Q: The target is small ribosomal subunit protein eS19 from Thermoplasma acidophilum.

Target sequence: MVSVKYVPSDLLINYVSEKLKSEKKIAEPDWSKYVKTGISREKSPVNRDWIYVRAAAMLRKLYINGYLGISRMSSEYGGKVDRGSKRYHAAQGSRSIIRYLFHELEKAGYVQKTPKGRSLSPQGMSLLDNASKDIIKQLAEKDPAFQKFI

Starting minibinder: SEEEKEELLKKALAHVETLMRRLRKRFPGVEFDFEKYREELKRFARRQVEEGMREASGEEALLFVYVHLYAFYERIVRLAEEAAQ

Predicted complex (target, then binder):
Amino acid sequence: MVSVKYVPSDLLINYVSEKLKSEKKIAEPDWSKYVKTGISREKSPVNRDWIYVRAAAMLRKLYINGYLGISRMSSEYGGKVDRGSKRYHAAQGSRSIIRYLFHELEKAGYVQKTPKGRSLSPQGMSLLDNASKDIIKQLAEKDPAFQKFI
Amino acid sequence: SEEEKEELLKKALAHVETLMRRLRKRFPGVEFDFEKYREELKRFARRQVEEGMREASGEEALLFVYVHLYAFYERIVRLAEEAAQ
Repeated sequence: MVSVKYVPSDLLINYVSEKLKSEKKIAEPDWSKYVKTGISREKSPVNRDWIYVRAAAMLRKLYINGYLGISRMSSEYGGKVDRGSKRYHAAQGSRSIIRYLFHELEKAGYVQKTPKGRSLSPQGMSLLDNASKDIIKQLAEKDPAFQKFI
Repeated sequence: SEEEKEELLKKALAHVETLMRRLRKRFPGVEFDFEKYREELKRFARRQVEEGMREASGEEALLFVYVHLYAFYERIVRLAEEAAQ
């Protein structure tokens, strides 16, 4: 028995993001290609994967919290900036990205609308539960202590 | 219960010793402060036992502790790899 809550968040998010990318569950919008990183001209494959990482993180937050709307989800990603800063307001301005990703995740069948906001669908719950189980299986290949849990 | 917590802690600390033995075998002769990180991992294990018992019991708590110990251990492995270069 494995719960999403008991797996380190970075392991789960990385696993799910790779799965979303390999199965092409999220459309990469044209504007995601033009996100500037300052004056750097180099793009690492990790930087191009940011949209899948964000989608996976959103799925995990829905699992933990049950329901989140666009405003609550946006504040989860923008809440570390000091008040009165223009950067703080820009972080809250990620609503369009959050709305886009909710729509894509709904299209993929992982998220559903409810009167209280967005929540995971049964398929979304299964995706995360299966990911948690797979992570434990991978750990069992590296550390025999985990074999009793598979 | 306090008895379950003590048993979990005993298992957690035993696993720390197992992981640190593996680390020493992986990096023979490397100048690396194994005792410092062994003590850090033991302190982390105690914290994870407290957290695991707060969130779950039985085998769930054990799984919680083992997963978090392994994640921390992997960071220590990377530091030892850097020291070996």

A: All the structures and binding effects discussed here are predictions, not measurements.

Q: The first swap is A56H, in a binder loop where alanine rests against the target's Y6. Is this mutant a stronger binder than the starting design?

A: Yes, it is predicted to be slightly stronger, and it becomes the working design. Histidine keeps the Y6 contact and reaches the target's K5, while binder L63 also meets Y6. The larger ring probably covers a little more of this surface.

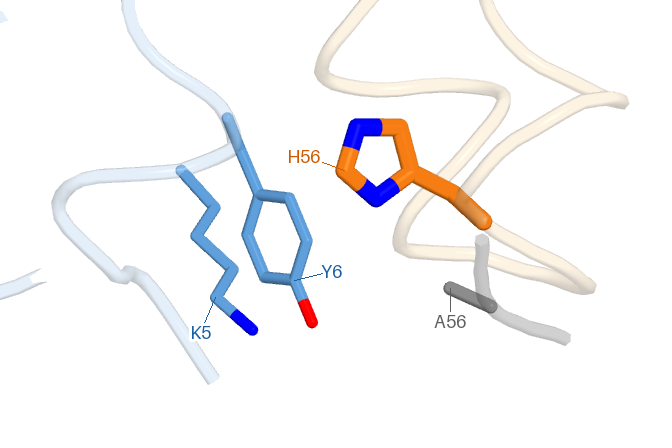
A56H is shown with the old side chain in gray, the new one in orange, and target K5 and Y6 in blue. Here and below, any dashes link polar atoms that lie close in one sampled model; a bond that most other predictions lack is treated as absent in the text.

Q: Binder A71, in helix 3, has no steady contact with the target. I'm tempted to drop A71V. Would that mean missing a better binder?

A: Yes, keep it; modelled binding improves, and the swap joins the working design. Valine reaches the target's L11, so its extra methyl groups likely fill a hydrophobic gap that alanine leaves open.

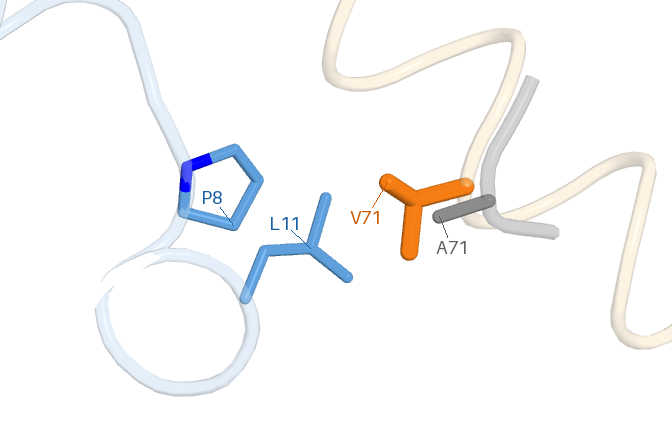
A71V is shown with target P8 and L11.

Q: Y70, also in binder helix 3, lies against target L139, K142, D143 and F146. Is binding impaired by Y70D?

A: Yes, the prediction is weaker binding, so tyrosine stays. Aspartate still touches D143 and F146 but gives up L139 and K142. Losing the broad ring and placing a negative charge beside D143 probably both hurt. Binder E74 gains a salt bridge to K142, though binder R78 also brings a like charge near that lysine.

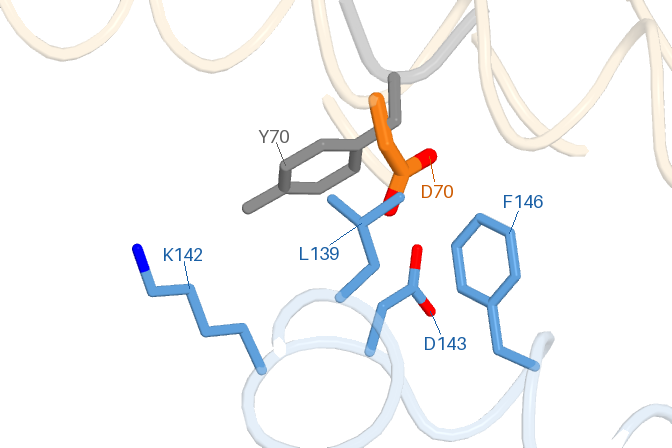
Y70D is shown with target L139, K142, D143 and F146.

Q: Binder V67, in the same helix, contacts target P8, L139 and F146. Does the V67I mutant bind more strongly than the working design?

A: No, the two are computed to be about equivalent, and valine remains. Isoleucine adds the target's I136 to those contacts. Elsewhere, binder L62 gains target K148 while binder L63 loses target Y6, so the extra bulk may simply trade one contact for another.

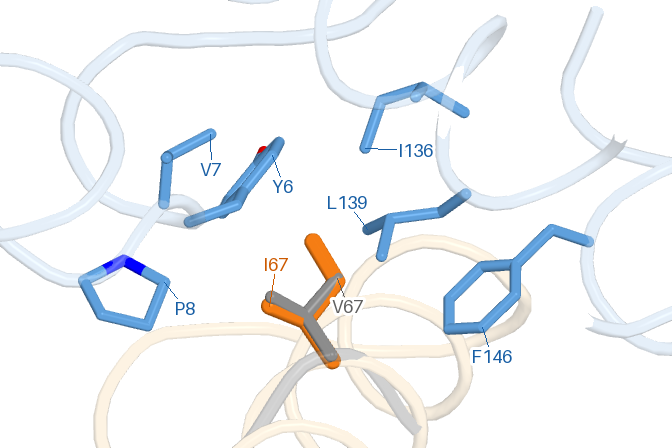
V67I is shown with target residues including P8, I136, L139 and F146.

Q: L19, in binder helix 1, only grazes the target's D143. Would skipping L19Y cost me a better binder?

A: No, leave it out; predicted binding declines. Tyrosine presses against D143 and hydrogen-bonds to it, but binder Y70 loses its own contact with that residue. The new ring may crowd an arrangement worth more than the added bond.

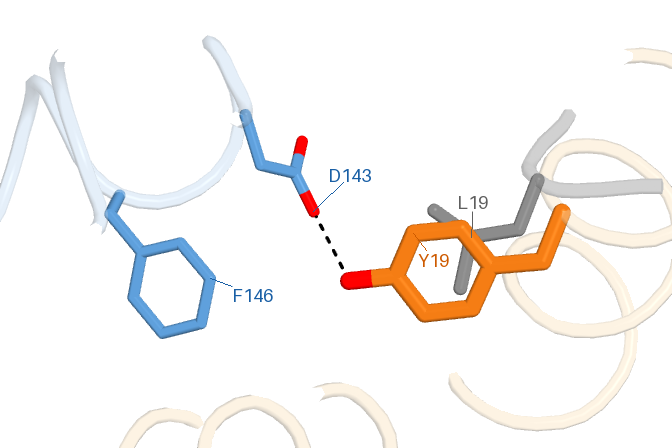
L19Y is shown with target D143 and F146.

Q: E59, in binder helix 3, forms a salt bridge with the target's K148. Does E59T harm binding?

A: No, binding is expected to hold about level, and the swap is not carried forward. Threonine gives up the bridge and leans on the target's F149. Either the bridge contributes little or the new packing makes up for it.

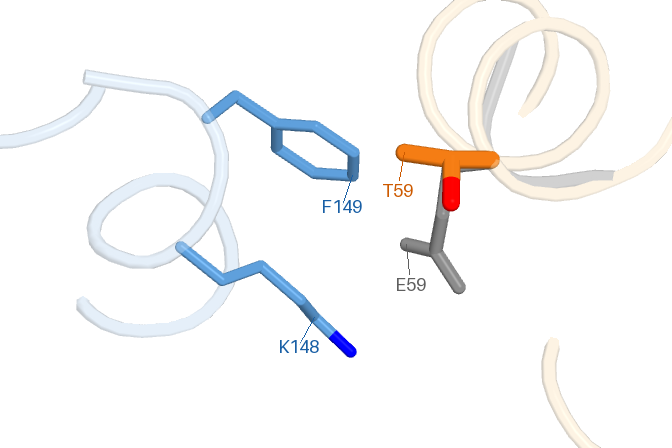
E59T is shown with target K148 and F149.

Q: Back in the binder's loop, H56 touches target K5 and Y6. Is the H56G mutant stronger than the working design?

A: No, it is predicted to be weaker, so histidine is retained. Glycine hardly reaches Y6, and binder L63 loses its Y6 contact. Binder E55 gains backbone hydrogen bonds with K5 and Y6 and settles against Y6, but that apparently does not repay the lost packing.

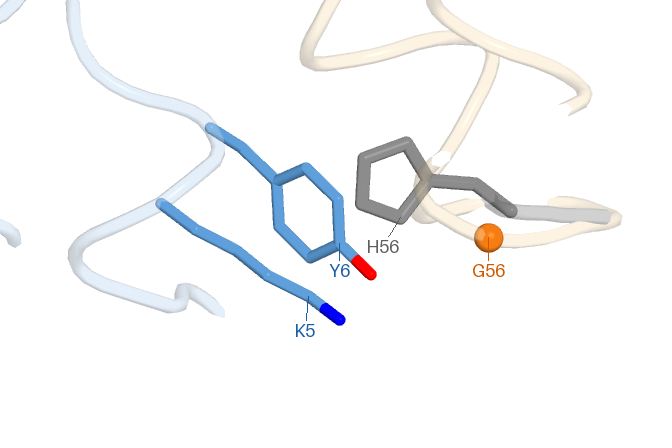
H56G is shown with target K5 and Y6.

Q: L63, in binder helix 3, sits among the target's aromatic Y6, F146 and F149. If I pass over L63I, am I missing an improvement?

A: It seems not; modelled binding is probably worse, and leucine stays. Isoleucine keeps F149 and picks up target V2, but leaves Y6 and F146. The bridge from binder E59 to target K148 also goes. Branching nearer the backbone may fit this arrangement of rings less well.

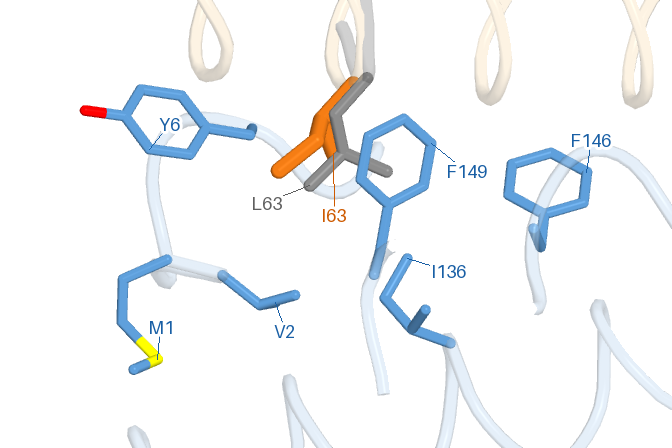
L63I is shown with target residues including V2, Y6, F146 and F149.

Q: V67S puts a small polar residue where the binder's valine meets target P8, L139 and F146. Is binding impaired?

A: Not at all; it is predicted to be enhanced, and V67S joins A56H and A71V in the working design. Serine keeps P8 and F146, loses L139, and hydrogen-bonds to the backbone of target Y6. Binder V71 now touches P8 too, while binder H56 lets go of target K5. Since isoleucine brings no gain here, satisfying the target's backbone seems more useful than adding hydrophobic bulk.

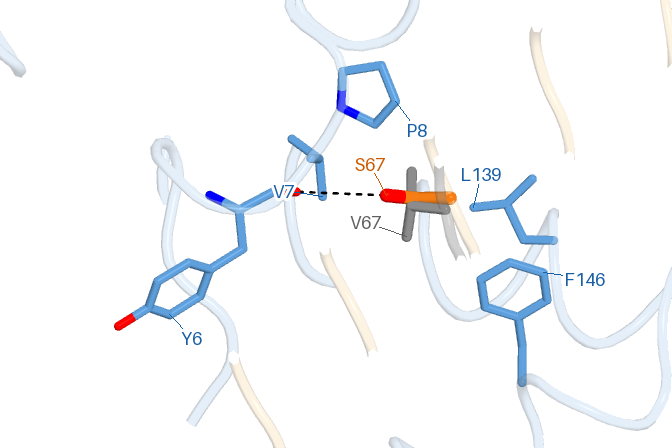
V67S is shown with target Y6, V7, P8, L139 and F146.

Q: H15, in binder helix 1, hydrogen-bonds to the target's D143. Does H15Y make a stronger binder?

A: No, computed binding is much the same, so histidine remains. Tyrosine also bonds to D143 and adds packing against it and target A145. Both side chains can donate a hydrogen bond to the carboxylate, which may be what matters here.

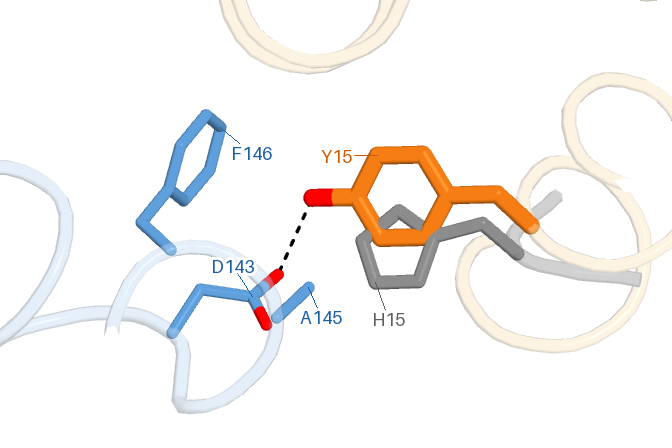
H15Y is shown with target D143, A145 and F146.

Q: Binder L63 now contacts target Y6, I136, F146 and F149. I'm inclined to drop L63V. Would I lose a better binder?

A: No, it is predicted to bind about as well, and leucine is kept. Valine holds only Y6 and F149, but binder H56, E59 and E60 gain contacts with target K5, F149 and M1, respectively, which may compensate. Both valine and isoleucine lose F146, so that loss alone cannot explain isoleucine's probable decline. The two mutants also differ at binder position 67.

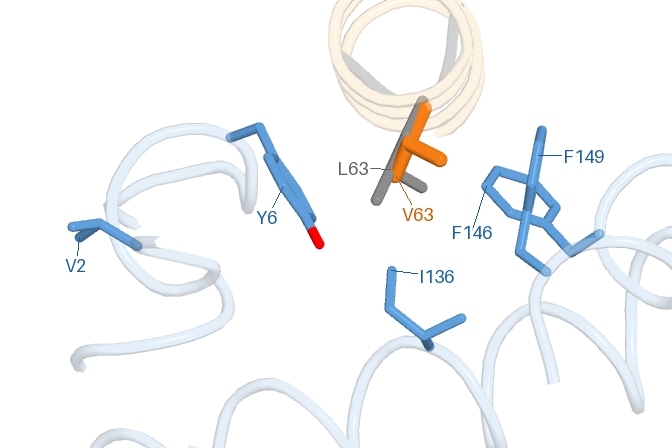
L63V is shown with target V2, Y6, I136, F146 and F149.

Q: L62, in binder helix 3, lies against target K148 and F149. Does binding suffer with L62E?

A: No, it is preserved in the prediction, though with no gain to carry forward. Glutamate keeps both contacts and forms a salt bridge with K148, while binder R22 loses its bridge to target D143. One charge pair may offset the other.

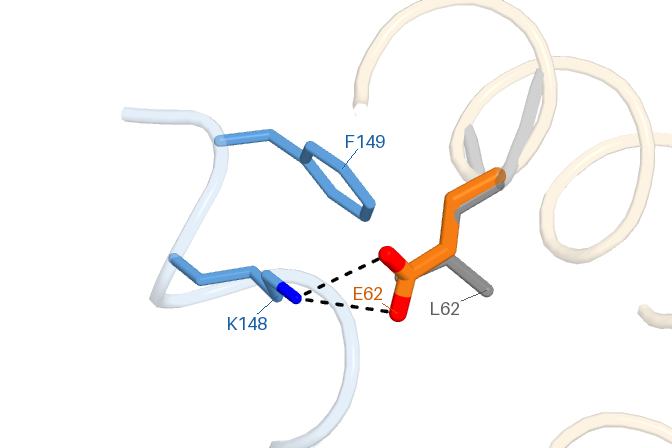
L62E is shown with target K148 and F149.

Q: H68, in binder helix 3, touches the target's P8. Is the H68M mutant a stronger binder than the working design?

A: No, it is predicted to be far weaker, and histidine stays. Methionine still touches P8, but binder L63 and F64 come away from target Y6, and binder S67 loses its hydrogen bond to the Y6 backbone. Histidine likely helps position its neighbours, a role its own contact would not reveal.

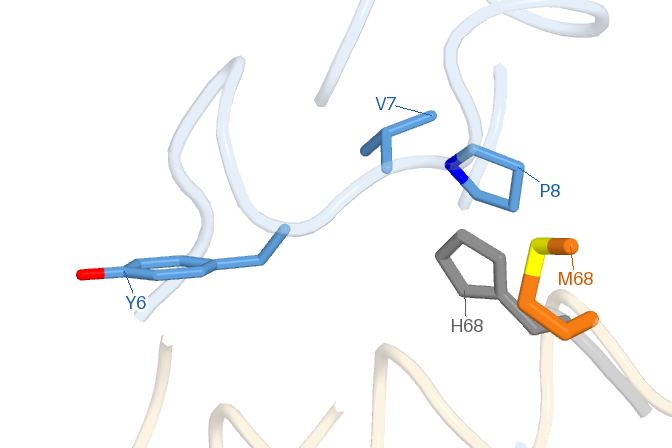
H68M is shown with target Y6, V7 and P8.

Q: With S67 in place, the binder's loop residue H56 touches only target Y6. I'm tempted to skip repeating H56G. Would that mean missing a better binder?

A: Yes, keep it; this time predicted binding improves, and the swap is adopted. Glycine again only brushes Y6, and binder E55 again gains packing and a backbone hydrogen bond there. Now, however, histidine has no contact with target K5 to lose, and binder L63 stays on Y6. Glycine may let the loop settle at less cost. Only V67S separates the two backgrounds, so the effect of H56G appears to depend on it.

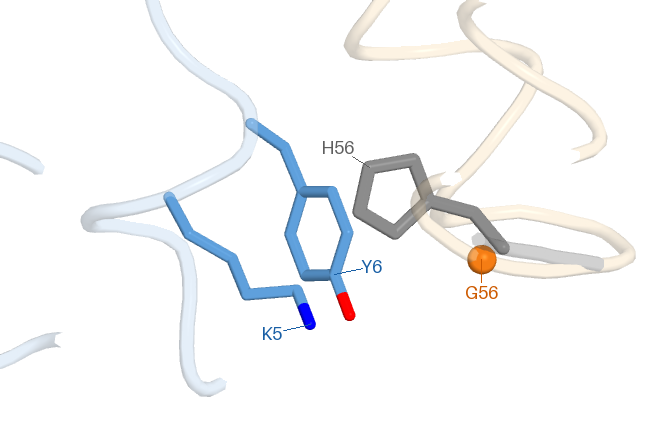
H56G in the S67 background is shown with target K5 and Y6.

Q: Which design comes out best overall?

A: The one carrying A56G, V67S and A71V relative to the start. It is predicted to bind far better than the starting design, with a confidently modelled interface.

Final sequence: SEEEKEELLKKALAHVETLMRRLRKRFPGVEFDFEKYREELKRFARRQVEEGMREGSGEEALLFVYSHLYVFYERIVRLAEEAAQ

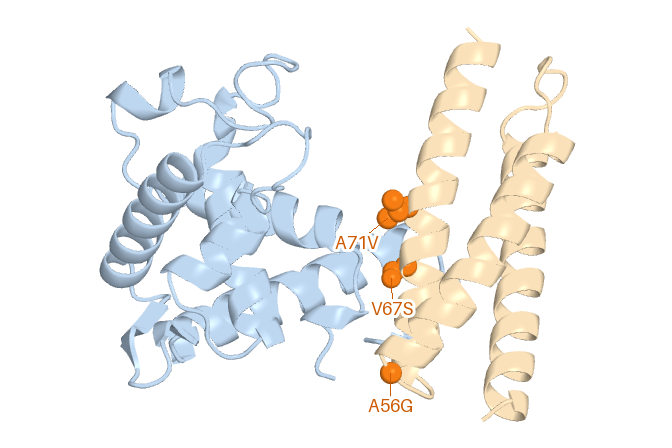
The whole final complex is shown with the target in pale blue, the binder in pale orange, and side chains that differ from the start as orange spheres.

Q: What does this target want from a binder?

A: The predictions favor an interface carried by binder helix 3, spanning target Y6, P8 and L11 and the patch around target L139, F146 and F149. On the binder, they favor valine at 71 for hydrophobic reach, serine at 67 to bond with the target's backbone, histidine at 68 and a broad tyrosine ring at 70. Leucine suits 63, with valine tolerated alongside S67, and glycine helps at 56 only with that serine present. Binder F64 and Y66 supply aromatic contacts, though neither is tested by a swap.

Near target D143, binder position 15 accepts either histidine or tyrosine as a hydrogen-bond donor, while salt bridges to target K148 seem optional. The predictions argue against binder aspartate at 70, tyrosine at 19, probably isoleucine at 63, and above all methionine at 68.